The starting design is a 119-residue nanobody against the Chb operon repressor from Lachnospiraceae. All structures and binding outcomes here are computed predictions, not measurements.

Target sequence: MKRIKHVREHLVQDMEHRTNLKELALEHNLSLTQLKDGFRQIYGESPYAYLRSYKMHRAAQLLRQSDKKISEIALEMGYQNPSKFSEAFHAVIGCRPSAYRKEKK

Starting binder: QVQLVESGGGLVQAGGSLRLSCTASGRTSGINSMAWFRQAPGKEREFLATVVLALDITYYMDSVKGRFTISRDKGKNTVYLQMDSLKPEDTAVYYCTANTLRRGLTSYWGQGTQVTVSS

The predicted pose of the binder on its target:
Amino acid sequence: MKRIKHVREHLVQDMEHRTNLKELALEHNLSLTQLKDGFRQIYGESPYAYLRSYKMHRAAQLLRQSDKKISEIALEMGYQNPSKFSEAFHAVIGCRPSAYRKEKK
Amino acid sequence: QVQLVESGGGLVQAGGSLRLSCTASGRTSGINSMAWFRQAPGKEREFLATVVLALDITYYMDSVKGRFTISRDKGKNTVYLQMDSLKPEDTAVYYCTANTLRRGLTSYWGQGTQVTVSS
Repeated sequence: MKRIKHVREHLVQDMEHRTNLKELALEHNLSLTQLKDGFRQIYGESPYAYLRSYKMHRAAQLLRQSDKKISEIALEMGYQNPSKFSEAFHAVIGCRPSAYRKEKK
Repeated sequence: QVQLVESGGGLVQAGGSLRLSCTASGRTSGINSMAWFRQAPGKEREFLATVVLALDITYYMDSVKGRFTISRDKGKNTVYLQMDSLKPEDTAVYYCTANTLRRGLTSYWGQGTQVTVSS
């Protein structure tokens, strides 16, 4: 329980770079299976799916709080392909990034 | 693969309230978010609100923030839109959506429910 919550805190710290879950699990004295099972038990999602949702939540904040280009936000969230970022954003937030930003004006 | 059924629409006077519901059925595992849109005659579809299932958080467009509340019943695959302080400009067909990301984005849409707000 406490180890999974610490893993979650580490997982969300660096959204730009790929997270190696196997290494992360070892750092917390867990097998990869224990990490995945623990995340599903506590958070209802796999670690990567949880991270994706968290990234899109952070992206939504940046879209409203800054004038950064959508392509820049995508890169900050670790998306090399802006179209993949837009699909993930829509899946998590419910609309395209441009539509979400357009609400500001 | 995912079917959505909206209900709760109708005619209401300005200042009144309505509660819309949307129930998802079929292959509902893997849904990332459920959202509400509306479309008034001659206008583009407008995103209103979403619930992000993994994080259990909600988003609202400014046009409805403070008047509309999205919520869900985790046990029943159902989302609600509570609409208070309704105005004639809220008149529209309201749509529920569900979004998945497997090999790409798939968005499922209900058939819509009419909300008419009279002055």

Numbering runs sequentially along each chain, without an antibody scheme. The binder sits on a mostly helical surface. Its Asn32 and Ser33 (CDR1) and Asn99, Leu101 and Leu105 (CDR3) gather around target Ala91. In CDR2, Thr50 and Val52 meet target Ile93 and Val92, while Leu55, Ile57 and Tyr59 reach target His57. Framework Phe47 covers target Gly94 and Cys95.

## Candidate 1: p.Ile57Thr

The binder is changed by p.Ile57Thr, and a large predicted impairment follows. Ile57 rests against target His57, whereas the smaller, more polar threonine leaves the complex without a reliable pose. Lost nonpolar contact may matter in this sequence context.

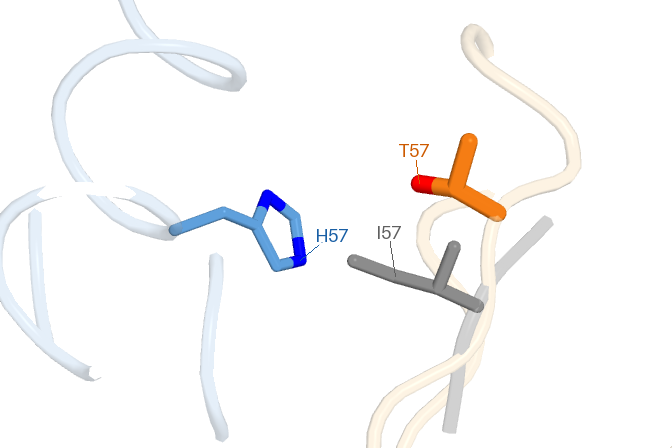
Binder p.Ile57Thr beside target His57, with the old side chain gray, the new one orange and the target blue. These views use one predicted model apiece and draw its polar contacts as dashes; some don't hold up in repeat predictions, and the text doesn't count them.

## Candidate 2: p.Leu105Tyr

In the modelled complex, p.Leu105Tyr is an affinity-reducing change. Tyrosine keeps leucine's contacts with target Glu87, His90 and Ala91 and adds a hydrogen bond to His90, so the contacts do not explain the loss.

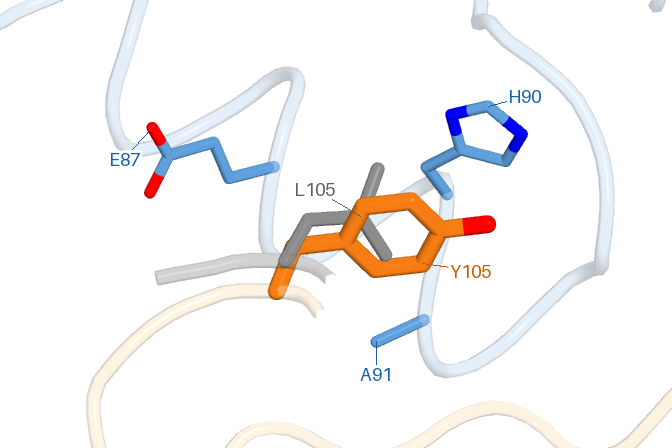
Binder p.Leu105Tyr with target Glu87, His90 and Ala91.

## Candidate 3: p.Asn32Ile

The p.Asn32Ile variant gains predicted affinity and becomes the baseline. Asparagine touches only target Ala91, while isoleucine also reaches Val92. A hydrocarbon side chain probably suits this nonpolar patch better than an amide.

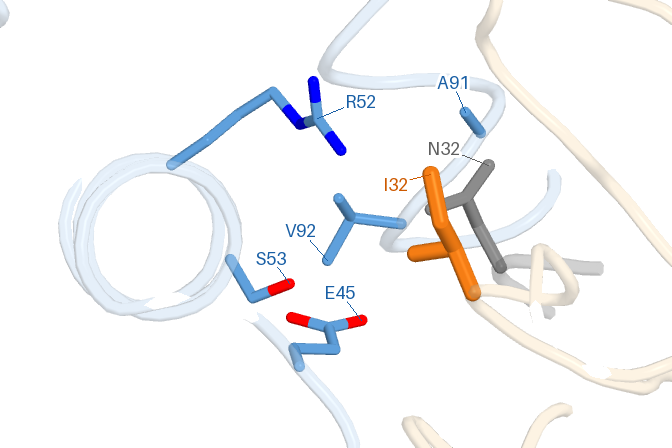
Binder p.Asn32Ile with target Ala91, Val92 and their neighbours.

## Candidate 4: p.Ile32Asp/p.Ile57Thr

The binder takes p.Ile32Asp/p.Ile57Thr, and predicted binding is severely impaired. The isoleucines contact target Ala91 and Val92, and His57, respectively, but the variant cannot be placed with confidence. A charge beside the nonpolar patch may be costly, though p.Ile57Thr alone already does great harm in candidate 1.

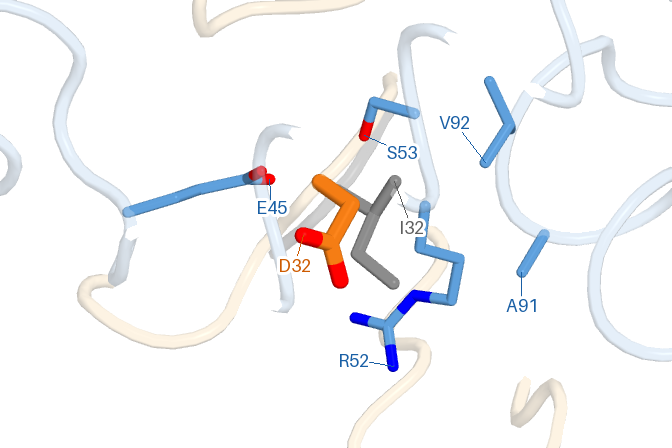
Binder p.Ile32Asp, overlaid on the baseline pose, near target Ala91 and Val92.

## Candidate 5: p.Thr50Phe/p.Leu105Lys

Together, p.Thr50Phe/p.Leu105Lys is computed to be strongly affinity-reducing. In the baseline, Thr50 lies against target Ile93, and Leu105 against target His90 and Ala91. No dependable pose emerges for the variant, and either the ring's bulk or the new charge could be responsible.

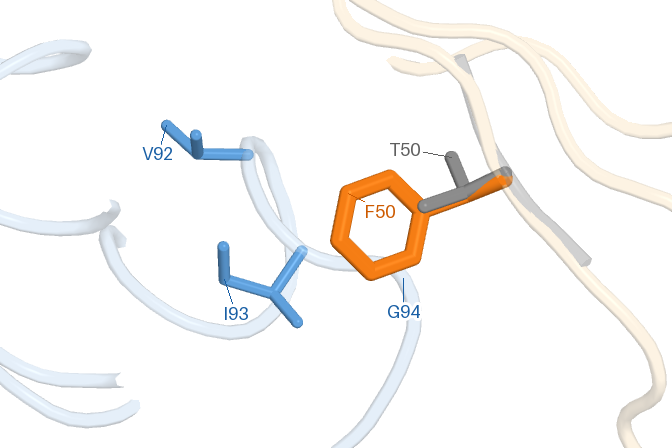
Binder p.Thr50Phe, overlaid on the baseline pose, near target Val92, Ile93 and Gly94.

## Candidate 6: p.Ser33Phe

The p.Ser33Phe variant loses much of its predicted affinity. Serine hydrogen-bonds to the backbone of target Ala91 and touches Val92. A phenyl ring cannot make that bond and may not fit, which could explain why the binder's placement becomes uncertain.

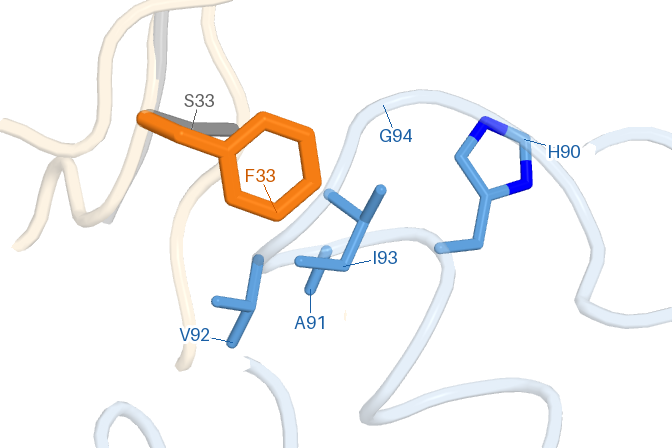
Binder p.Ser33Phe, overlaid on the baseline pose, beside target His90 through Gly94.

## Candidate 7: p.Ile31Lys

The binder receives p.Ile31Lys, with essentially no net effect on predicted binding. Isoleucine has no consistent target contact, and lysine only grazes target Glu45, apparently too lightly for the opposite charges to help. The baseline keeps Ile31.

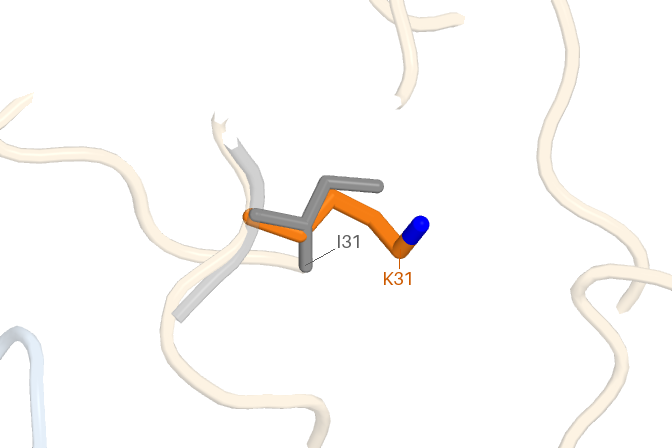
Binder p.Ile31Lys, with no target residue near enough to draw.

## Candidate 8: p.Val52Thr

For the modelled complex, p.Val52Thr is a sharply affinity-reducing change. Valine sits against target Val92, while threonine yields no trustworthy pose. The side chains are similar in shape, so the likely cost is a hydroxyl replacing a methyl at a nonpolar contact.

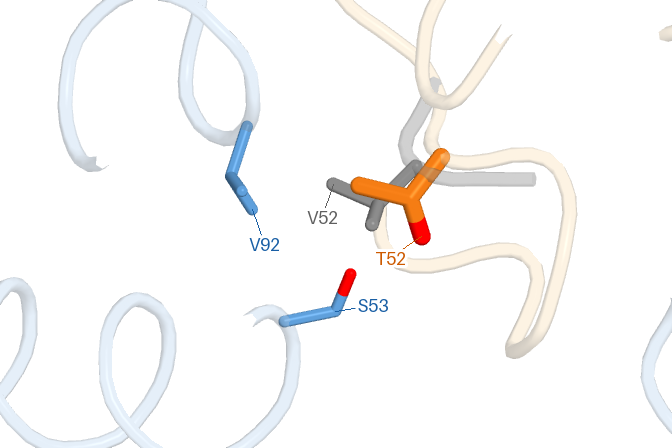
Binder p.Val52Thr, overlaid on the baseline pose, near target Ser53 and Val92.

## Candidate 9: p.Thr50Tyr

The p.Thr50Tyr variant suffers a large loss of predicted affinity. Threonine's contact with target Ile93 gives way to an unresolved binding mode. An aromatic ring here is damaging without any accompanying mutation, suggesting that space is tight.

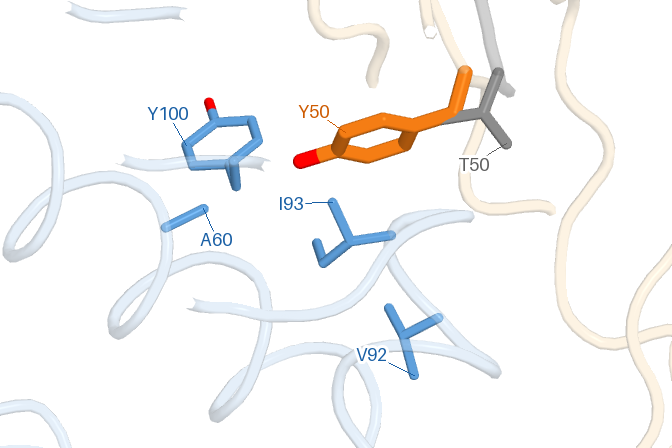
Binder p.Thr50Tyr with target Ala60, Val92, Ile93 and Tyr100.

## Candidate 10: p.Ile32Leu/p.Ala54Ser

The binder is changed by p.Ile32Leu/p.Ala54Ser, and predicted binding is enhanced. Leucine retains isoleucine's contacts with target Ala91 and Val92. Serine, like alanine, touches target Glu45, but also hydrogen-bonds to it. That bond is a plausible source of the gain, although neither mutation is tested alone. Both enter the baseline.

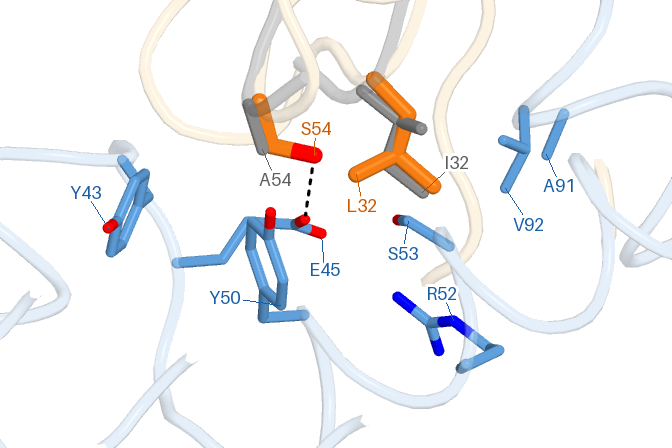
Binder p.Ile32Leu/p.Ala54Ser with target residues including Glu45, Ala91 and Val92.

## Candidate 11: p.Ile57Thr/p.Tyr59Ile

The p.Ile57Thr/p.Tyr59Ile pair is predicted to be roughly affinity-neutral, and the baseline stands. Binder position 57 now only brushes target His57. Ile59 trades tyrosine's hydrogen bond to that histidine for packing, keeps target Ile93 and Tyr100, and loses Ala60. Binder Ser54 gains a hydrogen bond to target Ser53. Threonine is thus tolerated here, perhaps because Ile59 or Ser54 compensates.

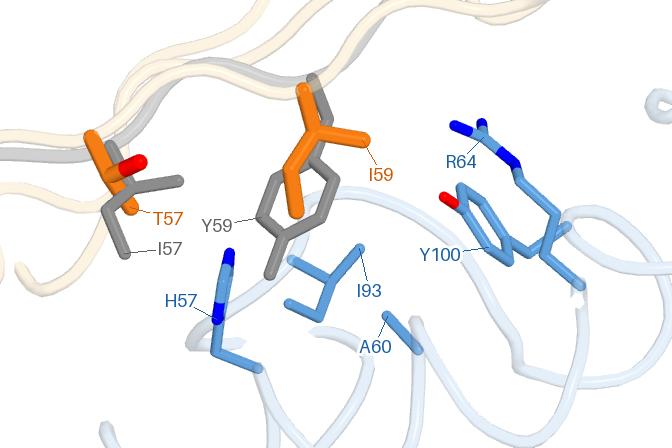
Binder p.Ile57Thr/p.Tyr59Ile with target His57, Ala60, Arg64, Ile93 and Tyr100.

## Candidate 12: p.Leu32Ile/p.Ile57Thr/p.Tyr59Ile

The p.Leu32Ile/p.Ile57Thr/p.Tyr59Ile variant gains predicted affinity, and all three mutations carry forward. Thr57 again loosens its contact with target His57, while Ile59 lies against target His57, Ile93 and Tyr100. Only binder position 32 differs from candidate 11, pointing to isoleucine over leucine in this background. Both touch target Ala91 and Val92, so the contacts leave that preference unexplained.

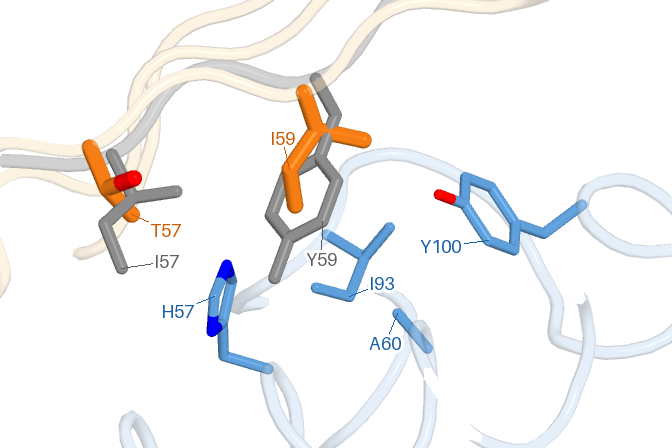
Binder p.Ile57Thr/p.Tyr59Ile with target His57, Ala60, Ile93 and Tyr100.

## Candidate 13: p.Ile31Leu

The binder takes p.Ile31Leu, and computed binding stays about the same. Neither side chain holds a stable contact with the target, which probably accounts for the indifference. The baseline is unchanged.

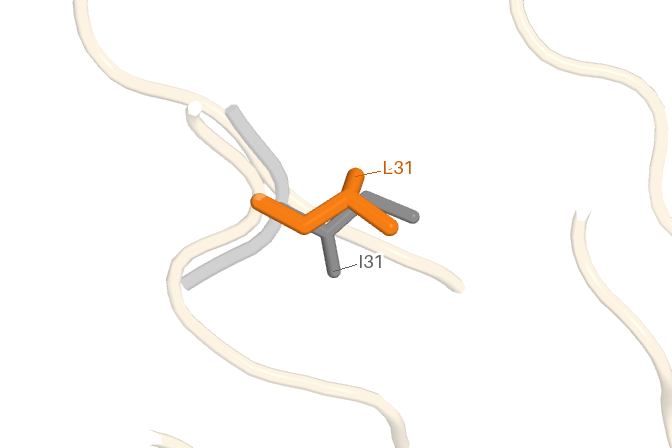
Binder p.Ile31Leu, with no target residue within drawing range.

## Candidate 14: p.Ile32Met

In the complex, p.Ile32Met is expected to reduce affinity. Methionine keeps target Ala91 but exchanges Val92 for Arg52. The longer, flexible chain seems to cover the nonpolar patch less well, and an added hydrogen bond from binder Ser54 to target Ser53 does not make up the difference.

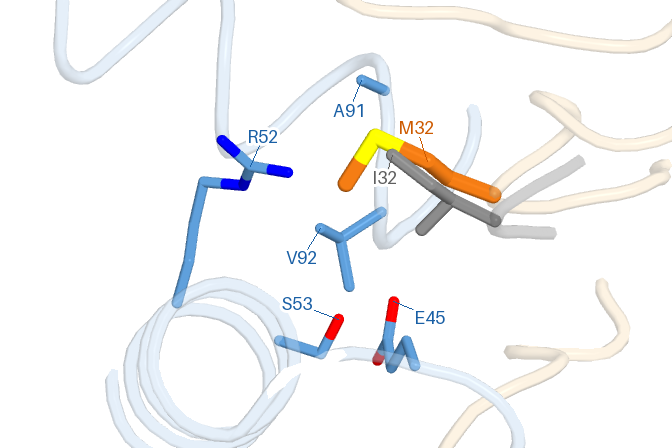
Binder p.Ile32Met with target residues including Arg52, Ala91 and Val92.

## Candidate 15: p.Leu101Asn

The p.Leu101Asn variant loses predicted affinity. Leucine spans target Arg52, Glu87, Ala88 and Ala91, whereas asparagine retains only Ala91. The polar amide appears to be a poor substitute for that broad packing.

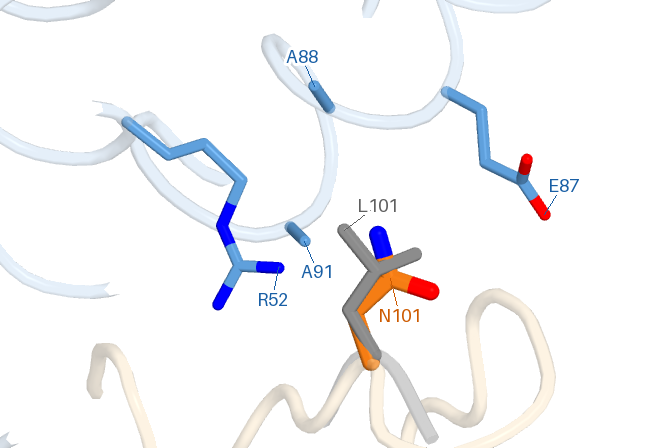
Binder p.Leu101Asn with target Arg52, Glu87, Ala88 and Ala91.

## Candidate 16: p.Val52Tyr/p.Leu55Tyr/p.Leu105Asn

The binder is changed by p.Val52Tyr/p.Leu55Tyr/p.Leu105Asn, and a large predicted impairment follows. The pose shifts, and both tyrosines hydrogen-bond to target Glu45. Position 52 still touches target Val92, but position 55 leaves target Tyr50, Ser53, Tyr54 and His57. Position 105 loses target His90 and Ala91, and binder Leu101 loses target Ala88. Lost packing probably outweighs the new bonds, though no single mutation can be blamed.

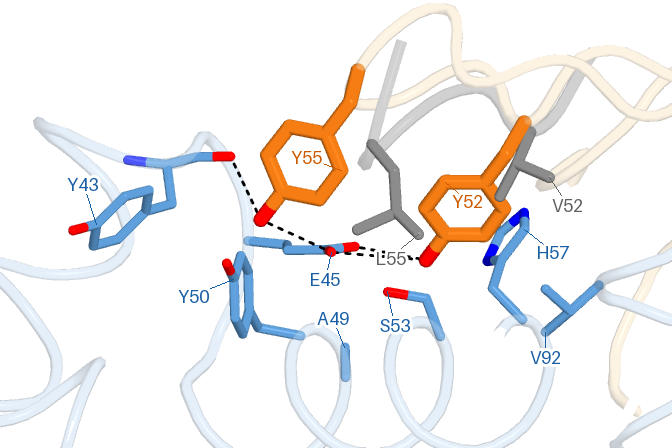
Binder p.Val52Tyr/p.Leu55Tyr, with the old binder overlaid on the new pose, near target Glu45, Tyr50, His57 and Val92.

## The resulting design

Candidate 12 is the best overall, with far better predicted binding than the start. It carries p.Asn32Ile/p.Ala54Ser/p.Ile57Thr/p.Tyr59Ile. Its confidently modelled interface also includes a salt bridge from framework Asp62 to target Arg64.

Final binder: QVQLVESGGGLVQAGGSLRLSCTASGRTSGIISMAWFRQAPGKEREFLATVVLSLDTTIYMDSVKGRFTISRDKGKNTVYLQMDSLKPEDTAVYYCTANTLRRGLTSYWGQGTQVTVSS

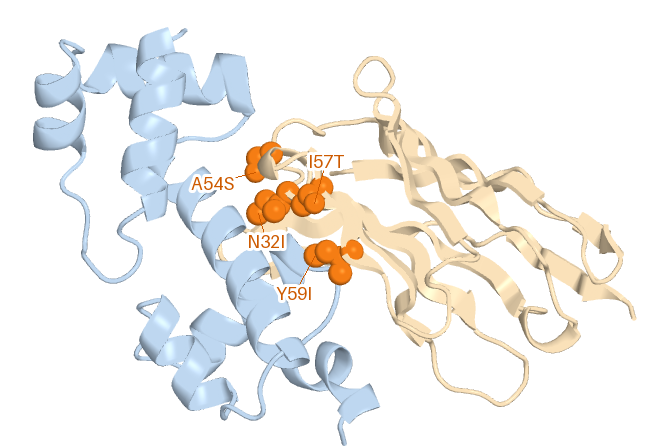
The final complex, with the target pale blue, the binder pale orange and side chains that differ from the start as orange spheres.

The predictions favor compact nonpolar coverage of target Ala91, Val92 and Ile93, using binder Ile32, Val52 and Leu101, with Leu105 alongside and small residues at 33 and 50. Around target His57, they support keeping binder Leu55 and accept Thr57 when Ile59 and Ser54 accompany it. Ser54 also offers target Glu45 a small hydrogen-bond donor. The evidence for positions 54, 55 and 59 comes only from combined mutations, and position 31 appears permissive.

The same predictions argue against aromatic rings at binder positions 33 and 50, polar replacements at 52 and 101, methionine at 32 and tyrosine at 105. They also discourage giving up broad packing for extra hydrogen bonds.